The target is the chi subunit of DNA polymerase III from Legionellales, part of the bacterial DNA replication machinery.

Target sequence: MSPIRVDFYLLASSLPESRWLVACRLIEKAYTKGHTIFVFCDNQQQAEYLDELLWTFKDDSFIPHNLQGEGPEPPPPVQIGYQKEPRGFTDILLNLSTNIPIFYTRFKRVIELVSNVEHEKEVSRLHYKKYRNKGCALHTHSIE

The site spans a target helix (Glu118, Lys121, Ser124, Arg125, Tyr128, Lys129, Arg132), neighboring strands (Phe8, Leu10, Leu11, Thr140, His141, Ser142) and loops (Ala12, Asn116, Glu144). The starting design, a 76-residue minibinder, faces it with its first two helices.

Starting sequence: MSEIKKLRQAVVQAFFEAEDKDVELVSLLINMVETLEAGNEVSEEQIERLKKLLKKTTNEEIIELAEQFLEILENQ

Here is the predicted structure of the unmutated complex.
């Protein structure tokens, strides 16, 4: 079994809107490369915000997505949730929550976004150590 | 890729790998690199603090990254 790959992206900006736009860019990139993606948010408000933002962040963006619990079966290649383990997603987990969901172990790759805010950077180091202790393959990036 | 952007990527890697004793140094360096990259002035207080923390660390990679930053700053 290959180890789970975990990519940490540290944002240059501490502005909240930058985090959401970077998330959209990462989702688009993964989708255009043929991946399926589950996005895990802290709460319903965040999930709904991202759901709407994915339609509007780029004029010609056509990323099929839905909120977990809504829409068709089978689900589109991108699904956004905040509570439950998704059905049928095992490729990419984009973790936008402050916690590591226990179901991360079902995915081939996890992406962590880290705002340039001192508390969030500290939490990200704790996540980094947890993934390392579990034998994940870790990579780090800086992103605007 | 610009010199400051390459430095930022290296400092970010160092931040996640650093031992707890060096975290303050690397976190300060990240903030200073971000300030300079945004076109803002790095404060004298930050520069002084960075230099103090450098005297206490034995981590050669972190020292090299901080020295690279200071060289970039001098050339502004």
């Amino acid at each position: 079994m290959s180890p789970i790959r975990v990519d940490f992206y540290l944002l240059a900006s501490s502005l909240p809107e930058s985090r959401w736009l970077v998330a959209c860019r990462l989702i688009e990139k993964a989708y255009t490369k043929g991946h399926t993606i589950f996005v895990f948010c802290d709460n319903q408000q965040q999930a709904e915000y991202l759901d709407e933002l994915l339609w509007t962040f780029k004029d010609d963006s056509f990323i099929p997505h839905n909120l977990q619990g809504e829409g068709p079966e089978p689900p589109p290649p991108v699904q956004i949730g905040y509570q439950k383990e998704p059905r049928g997603f095992t490729d990419i987990l984009l973790n936008l929550s402050t916690n590591i969901p226990i179901f991360y172990t079902r995915f081939k790759r996890v992406i962590e976004l880290v705002s340039n805010v001192e508390h969030e950077k500290e939490v990200s180091r704790l996540h980094y150590k947890k993934y390392r202790n579990k034998g994940c393959a870790l990579h780090t990036h800086s992103i605007e | 890729m610009s010199e400051i952007k390459k430095l930022r990527q290296a400092v970010v890697q160092a931040f996640f790998e650093a031992e707890d004793k060096d975290v303050e140094l690397v976190s300060l360096l990240i903030n200073m690199v971000e300030t300079l990259e945004a076109g803002n002035e790095v404060s004298e207080e930050q520069i002084e603090r960075l230099k103090k923390l450098l005297k206490k660390t034995t981590n050669e990679e972190i020292i090299e990254l901080a020295e690279q930053f200071l060289e970039i700053l001098e050339n502004q």

All structures here are models, and every verdict on binding is computed rather than measured. Each candidate changes residues of the binder and is compared with the best design so far, initially the starting design.

Problem: Is the Glu17→Ile, Val23→Gly candidate predicted to bind the target worse?

Solution: Yes, far worse. Glu17, in helix 1, packs against and hydrogen-bonds to target Tyr128 and forms a salt bridge with Arg132; Val23, in helix 2, rests on target Arg125. The candidate has no reliable docked position. Isoleucine cannot make those polar bonds and glycine can loosen a helix, so either may be responsible.

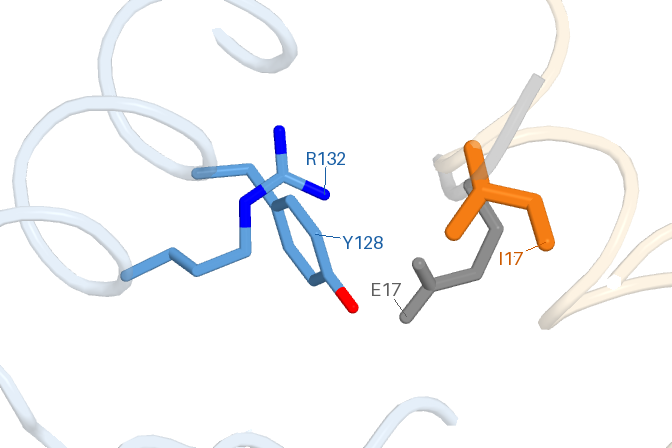
Glu17→Ile beside target Tyr128 and Arg132, with the old side chain gray, the new one orange and target residues blue. Only one of the repeated predictions is pictured each time, with dashes for its possible hydrogen bonds; a bond that most other predictions lack is treated as absent in the text.

Problem: Explain whether Arg8→Tyr with Phe15→Ile gains or loses predicted affinity.

Solution: It loses a great deal. In helix 1, Arg8 lies against target Ser142 and pairs with Glu144, while Phe15 covers target Lys121 and Arg125. A charge and a broad ring disappear together, either of which might explain why the model cannot place this candidate confidently.

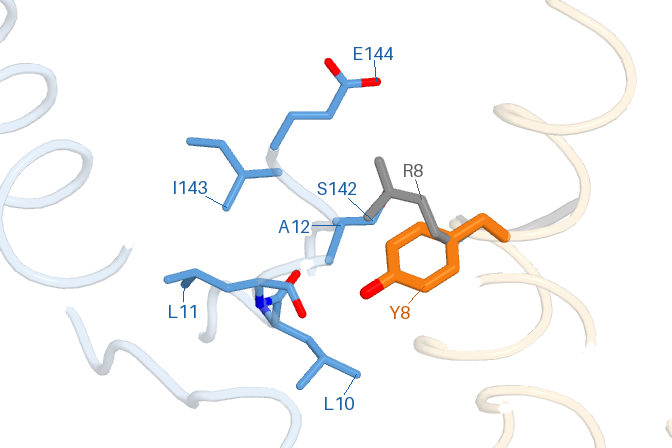
Arg8→Tyr, overlaid on the earlier design's pose, near target Leu10, Ser142 and Glu144.

Problem: Does Gln9→Asp improve predicted binding?

Solution: No, it stays about the same. Gln9, in helix 1, only grazes target Ser142. Aspartate forms a hydrogen bond there, apparently worth little at the edge of the interface. The starting design is kept.

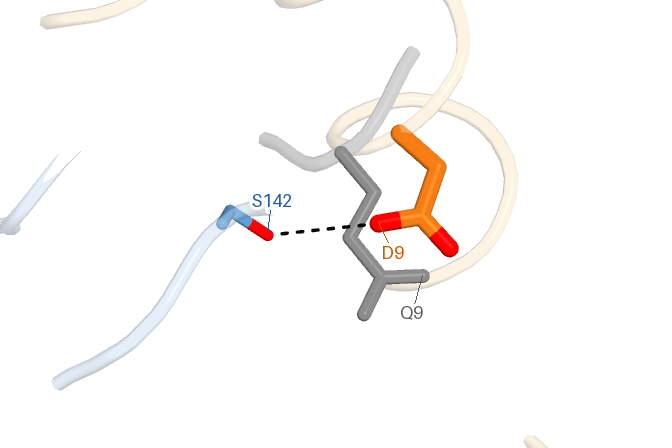
Gln9→Asp beside target Ser142.

Problem: Is the predicted effect of Ala18→Pro on affinity positive, negative or null?

Solution: Strongly negative. Ala18, in the loop between helices 1 and 2, hydrogen-bonds through its backbone to target Arg125. With proline, no dependable binding arrangement emerges; its rigid ring may distort the turn.

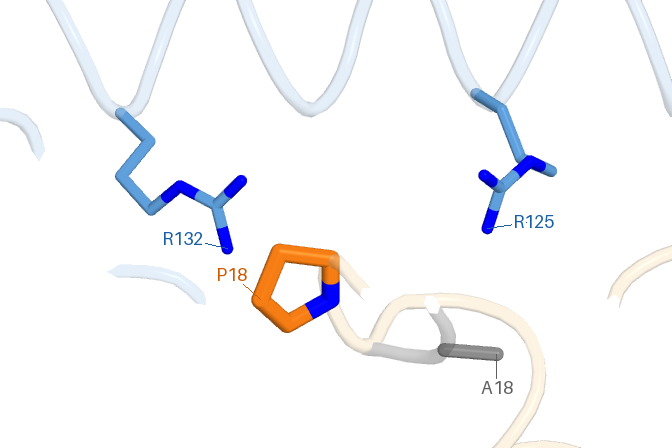
Ala18→Pro, overlaid on the earlier design's pose, near target Arg125 and Arg132.

Problem: A colleague expects Gln9→Leu with Glu17→Asn to bind more poorly. Does the prediction agree?

Solution: Yes, it is worse, and its placement is uncertain. Shorter, neutral asparagine cannot reproduce Glu17's salt bridge to target Arg132 and may not reach Tyr128. Leucine in place of Gln9's slight contact with target Ser142 could also contribute.

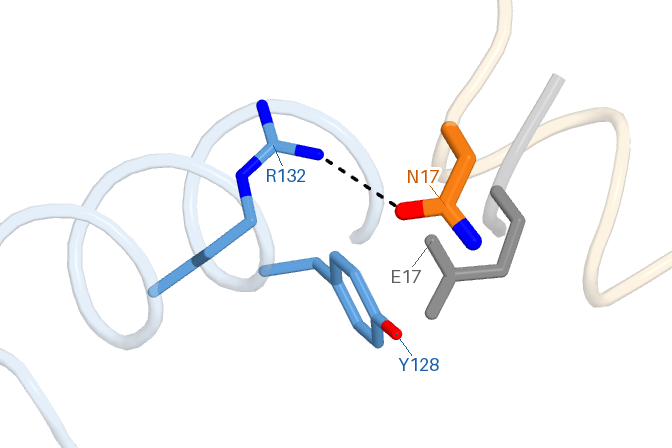
Glu17→Asn beside target Tyr128 and Arg132.

Problem: Is the Lys5→Tyr, Val23→Ala candidate expected to bind worse?

Solution: No, better, and it becomes the best design so far. Tyr5, in helix 1, gives up lysine's salt bridge to target Glu144 and finds no steady partner, while Ala23 still touches target Arg125. Binder Gln9 and Val12 settle against target Ser142, though Gln13 loses its bond to target Thr140. A smaller residue 23 may allow closer seating, but neither change is tested alone.

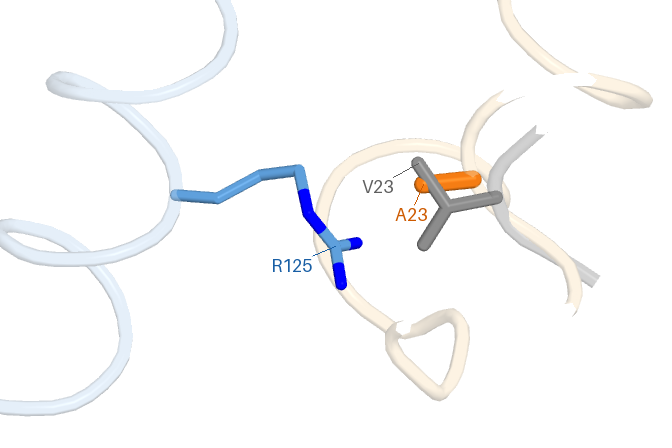
Val23→Ala beside target Arg125.

Problem: Explain whether Ala23→Ile gains or loses predicted affinity.

Solution: It loses heavily. Isoleucine still touches target Arg125, but binder Gln9 and Val12 stop packing on target Ser142, and Ser27 loses its bond to target Glu118. The extra bulk seems to disturb the seating of both helices.

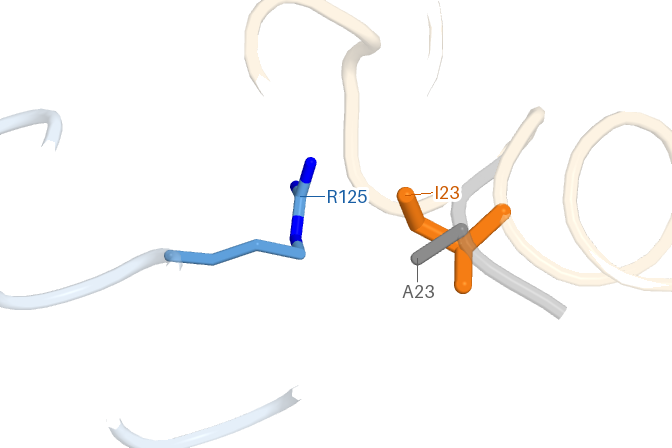
Ala23→Ile beside target Arg125.

Problem: Does Gln9→Asp with Ser27→Asp improve predicted binding?

Solution: No, it is much worse, with no trustworthy model of the complex. Ser27, in helix 2, hydrogen-bonds to target Glu118 and Lys121, and Glu118 would likely repel aspartate. Asp9 was harmless earlier, but Gln9 now packs on and bonds to target Ser142, so that change may also cost something.

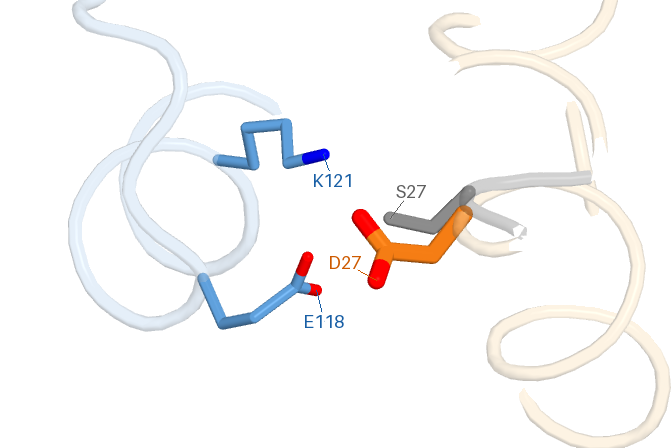
Ser27→Asp, overlaid on the earlier design's pose, near target Glu118 and Lys121.

Problem: Is the predicted effect of Phe15→Glu positive, negative or null?

Solution: Negative, by a wide margin. Glutamate forms a salt bridge with target Arg125, but the ring's packing on Lys121 and Arg125 is gone and the new charge sits near target Glu118. The binder shifts, and its Arg8 leaves target Ser142. These basic side chains appear to be better met by covering their hydrocarbon stems.

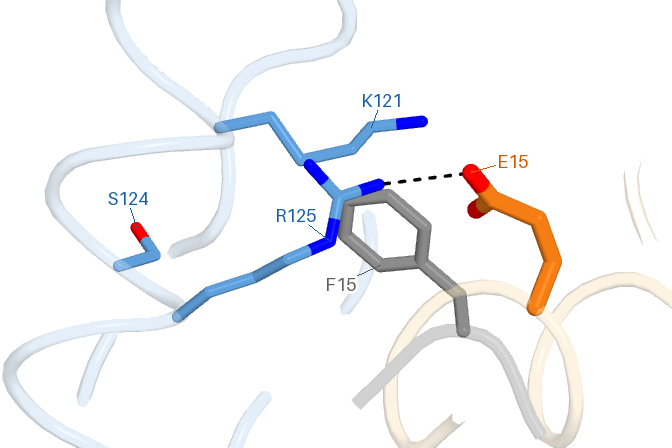
Phe15→Glu beside target Lys121, Ser124 and Arg125.

Problem: A colleague thinks Phe16→Ile with Glu17→Asp weakens binding. Is that the prediction?

Solution: Yes, severely. Phe16, in helix 1, nestles among target Phe8, Ser124, Tyr128 and Thr140, and Glu17 reaches target Tyr128 and Arg132. Both replacements are shorter and may fall short of these partners; the candidate cannot be docked with confidence.

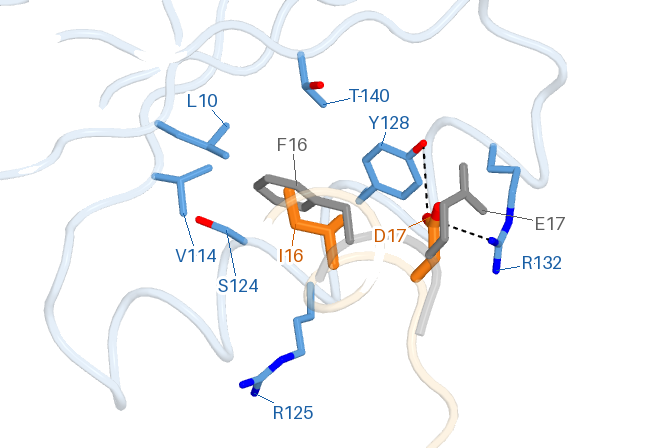
Phe16→Ile and Glu17→Asp near target Ser124, Tyr128, Arg132 and Thr140.

Problem: Is the Ala23→Leu candidate predicted to bind worse?

Solution: Yes, far worse. Alanine fits against target Arg125, whereas leucine leaves the binder without a clear placement. As with isoleucine, the likely cause is lack of room.

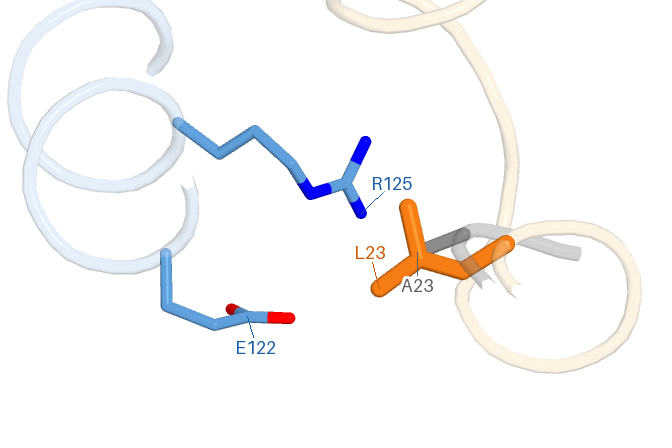
Ala23→Leu beside target Glu122 and Arg125.

Problem: Explain whether Glu34→Phe gains or loses predicted affinity.

Solution: It gains greatly and is carried forward. Glu34, in helix 2, touches target Ala12 and hydrogen-bonds to Asn116. Phenylalanine spreads across target Leu10, Leu11, Ala12, Asn116 and Ser142, and binder Asn31 gains a bond to target Lys121. Covering this largely nonpolar patch apparently outweighs the loss of binder Gln9 and Val12 contacts with target Ser142.

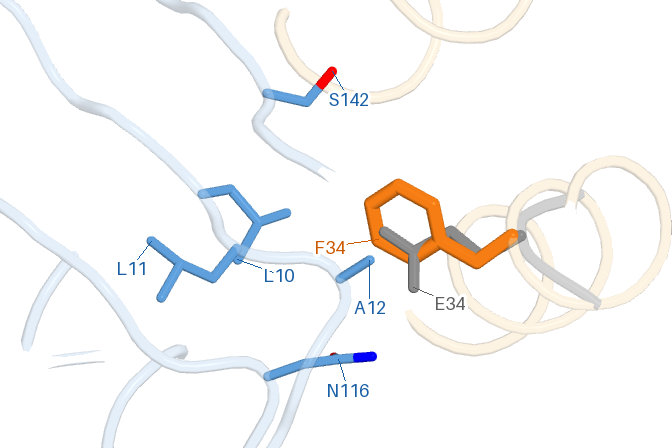
Glu34→Phe beside target Leu10, Leu11, Ala12, Asn116 and Ser142.

Problem: Does Phe16→Asn improve predicted binding?

Solution: No, it drops sharply, and the binder's position becomes unreliable. A small polar amide is probably a poor substitute for a ring between target Phe8 and Tyr128.

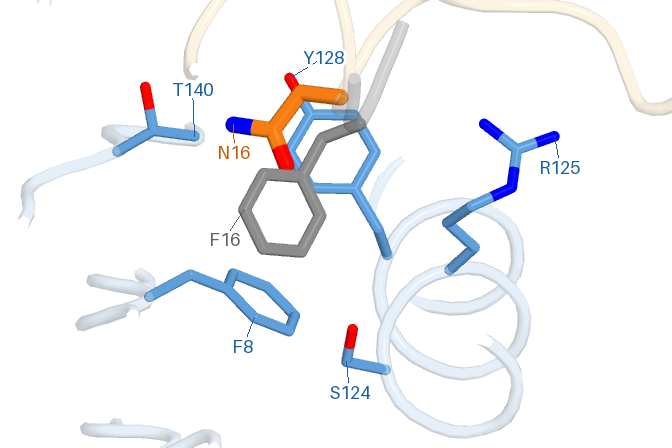
Phe16→Asn, overlaid on the earlier design's pose, near target Phe8, Ser124, Tyr128 and Thr140.

Problem: Is the predicted effect of Phe16→Val positive, negative or null?

Solution: Strongly negative, again without a convincing complex. Valine is nonpolar but cannot span target Phe8, Ser124, Tyr128 and Thr140, suggesting that this pocket needs size and flatness too.

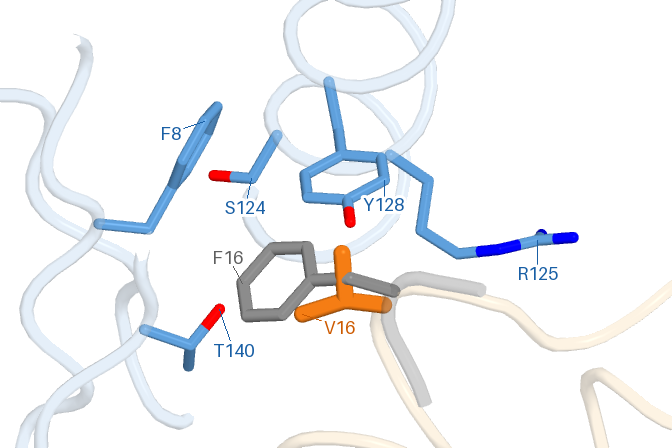
Phe16→Val beside target Phe8, Ser124, Tyr128 and Thr140.

Problem: A colleague suspects that Asp20→Leu binds more poorly. Does the model agree?

Solution: Yes, it is worse. Asp20, early in helix 2, forms salt bridges with target Arg125 and Lys129, whereas leucine holds no lasting contact. Binder Val12, Ala23 and Phe34 also lose some packing, so the charge may help seat the wider interface.

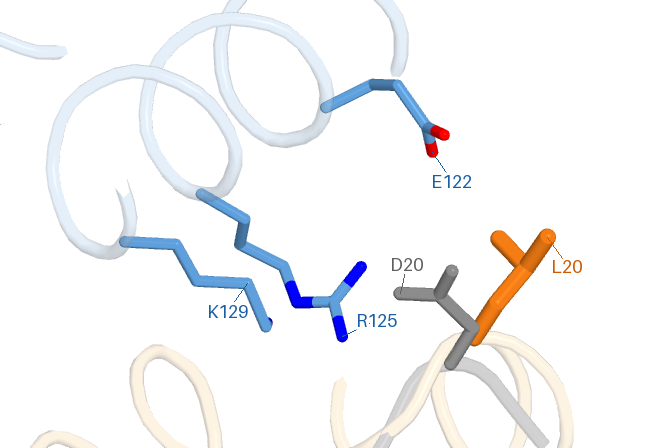
Asp20→Leu beside target Glu122, Arg125 and Lys129.

Problem: Is the Tyr5→Lys, Ser27→Asn candidate expected to bind worse?

Solution: No, better, and both changes are kept. Lys5 restores the salt bridge to target Glu144, and Asn27 bonds to target Glu118 and Lys121 as serine did. Binder Phe16 gains contact with target Leu10, while Ala23, Ile30 and Asn31 each lose a contact. The restored charge pair plausibly helps, but the credit cannot be divided.

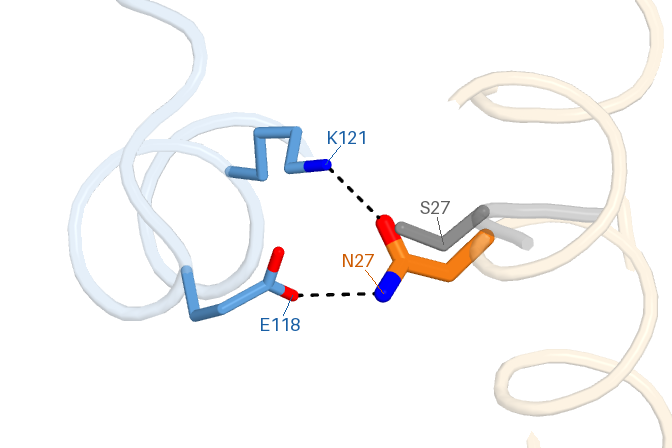
Ser27→Asn beside target Glu118 and Lys121.

Problem: Explain whether Ala18→Val with Asn31→Asp gains or loses predicted affinity.

Solution: It loses affinity. Val18 keeps the backbone bond to target Arg125. In helix 2, Asn31 bonds to target Glu118 and Lys121; aspartate pairs with Lys121 and bonds to Asn116 but abandons Glu118. Binder Lys5 also loses its salt bridge. Repulsion from target Glu118 is a possible cause, though valine may contribute.

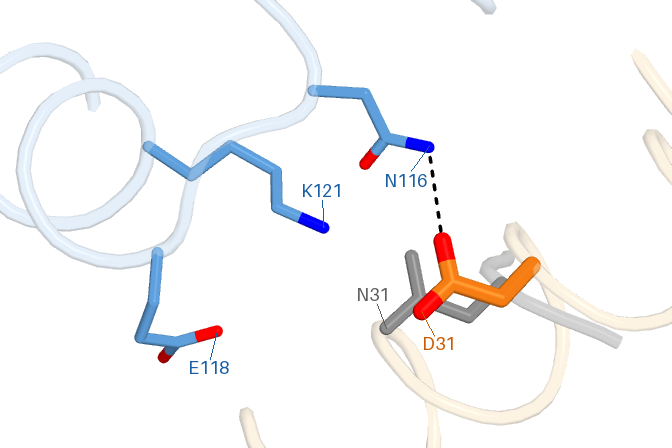
Asn31→Asp beside target Asn116, Glu118 and Lys121.

Problem: Does Gln9→Asp with Phe16→Tyr improve predicted binding?

Solution: No, it is about equal, so neither change is kept. Gln9 has no steady contact here, and aspartate only brushes target Ser142. Tyr16 stays in the pocket, trading contact with target Leu10 for Arg125 and a hydrogen bond to Ser124. Binder Lys5 loses its salt bridge, while Ile30 regains target Leu10.

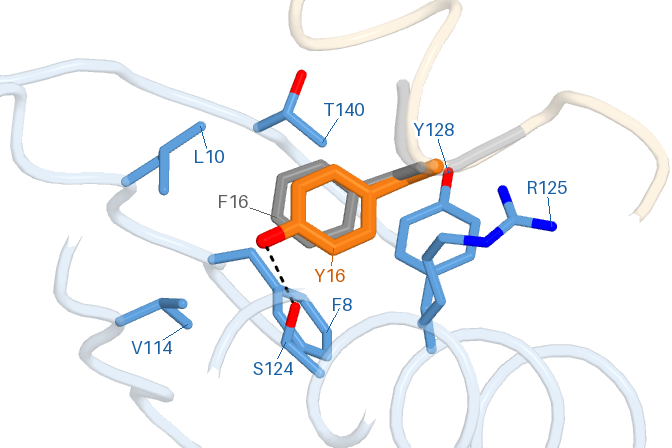
Phe16→Tyr beside target Phe8, Leu10, Ser124, Arg125, Tyr128 and Thr140.

Problem: Is the predicted effect of Phe16→Tyr with Ser43→Thr positive, negative or null?

Solution: Essentially null, and the best design so far stands. Loop residue 43 has no lasting target contact as either serine or threonine. Tyr16 makes the same trade as before, suggesting that the pocket accepts either aromatic ring.

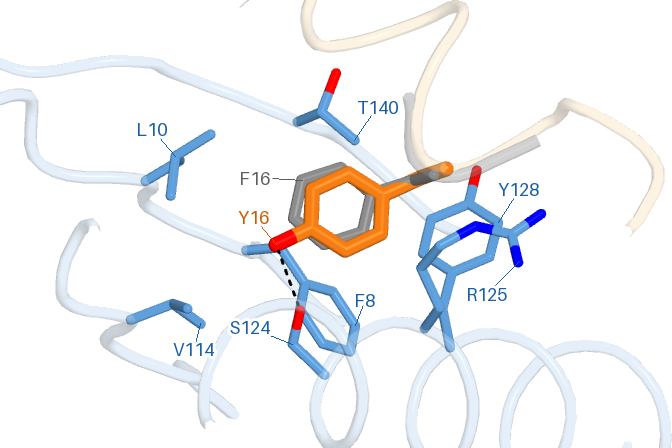
Phe16→Tyr among target Phe8, Ser124, Tyr128 and Thr140.

The best design overall carries Val23→Ala, Ser27→Asn and Glu34→Phe, with lysine back at position 5. It is predicted to bind far better than the start, through a confidently modeled interface.

Final sequence: MSEIKKLRQAVVQAFFEAEDKDAELVNLLINMVFTLEAGNEVSEEQIERLKKLLKKTTNEEIIELAEQFLEILENQ

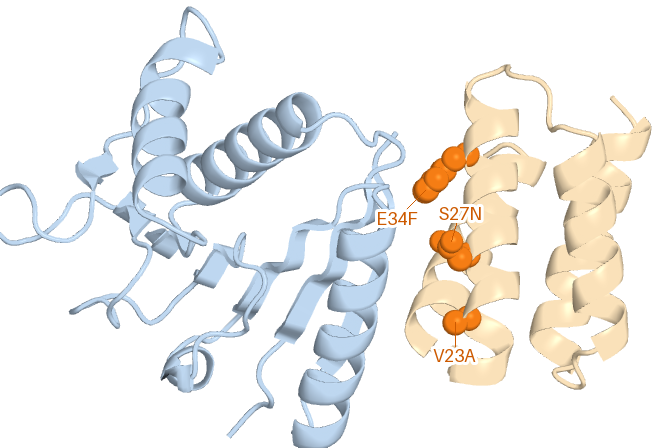
The final complex, with the target pale blue, the binder pale orange and side chains that differ from the start as orange spheres.

For this target, the predictions favor three aromatic anchors on the binder: Phe15 over target Lys121 and Arg125, Phe or Tyr at 16 between target Phe8 and Tyr128, and Phe34 on the patch around target Leu10. Around them, they favor Asp20 facing target Arg125 and Lys129, and neutral hydrogen-bonding residues at 27 and 31 that can serve both target Glu118 and Lys121. Glu17 against target Tyr128, and Lys5 and Arg8 near target Glu144, also belong to the favored interface, though none is tested alone. Position 23 does best small, as alanine.

The predictions argue against leucine or isoleucine at 23, proline at 18, small side chains at 16, a nonpolar replacement for Asp20, and acidic residues near target Glu118.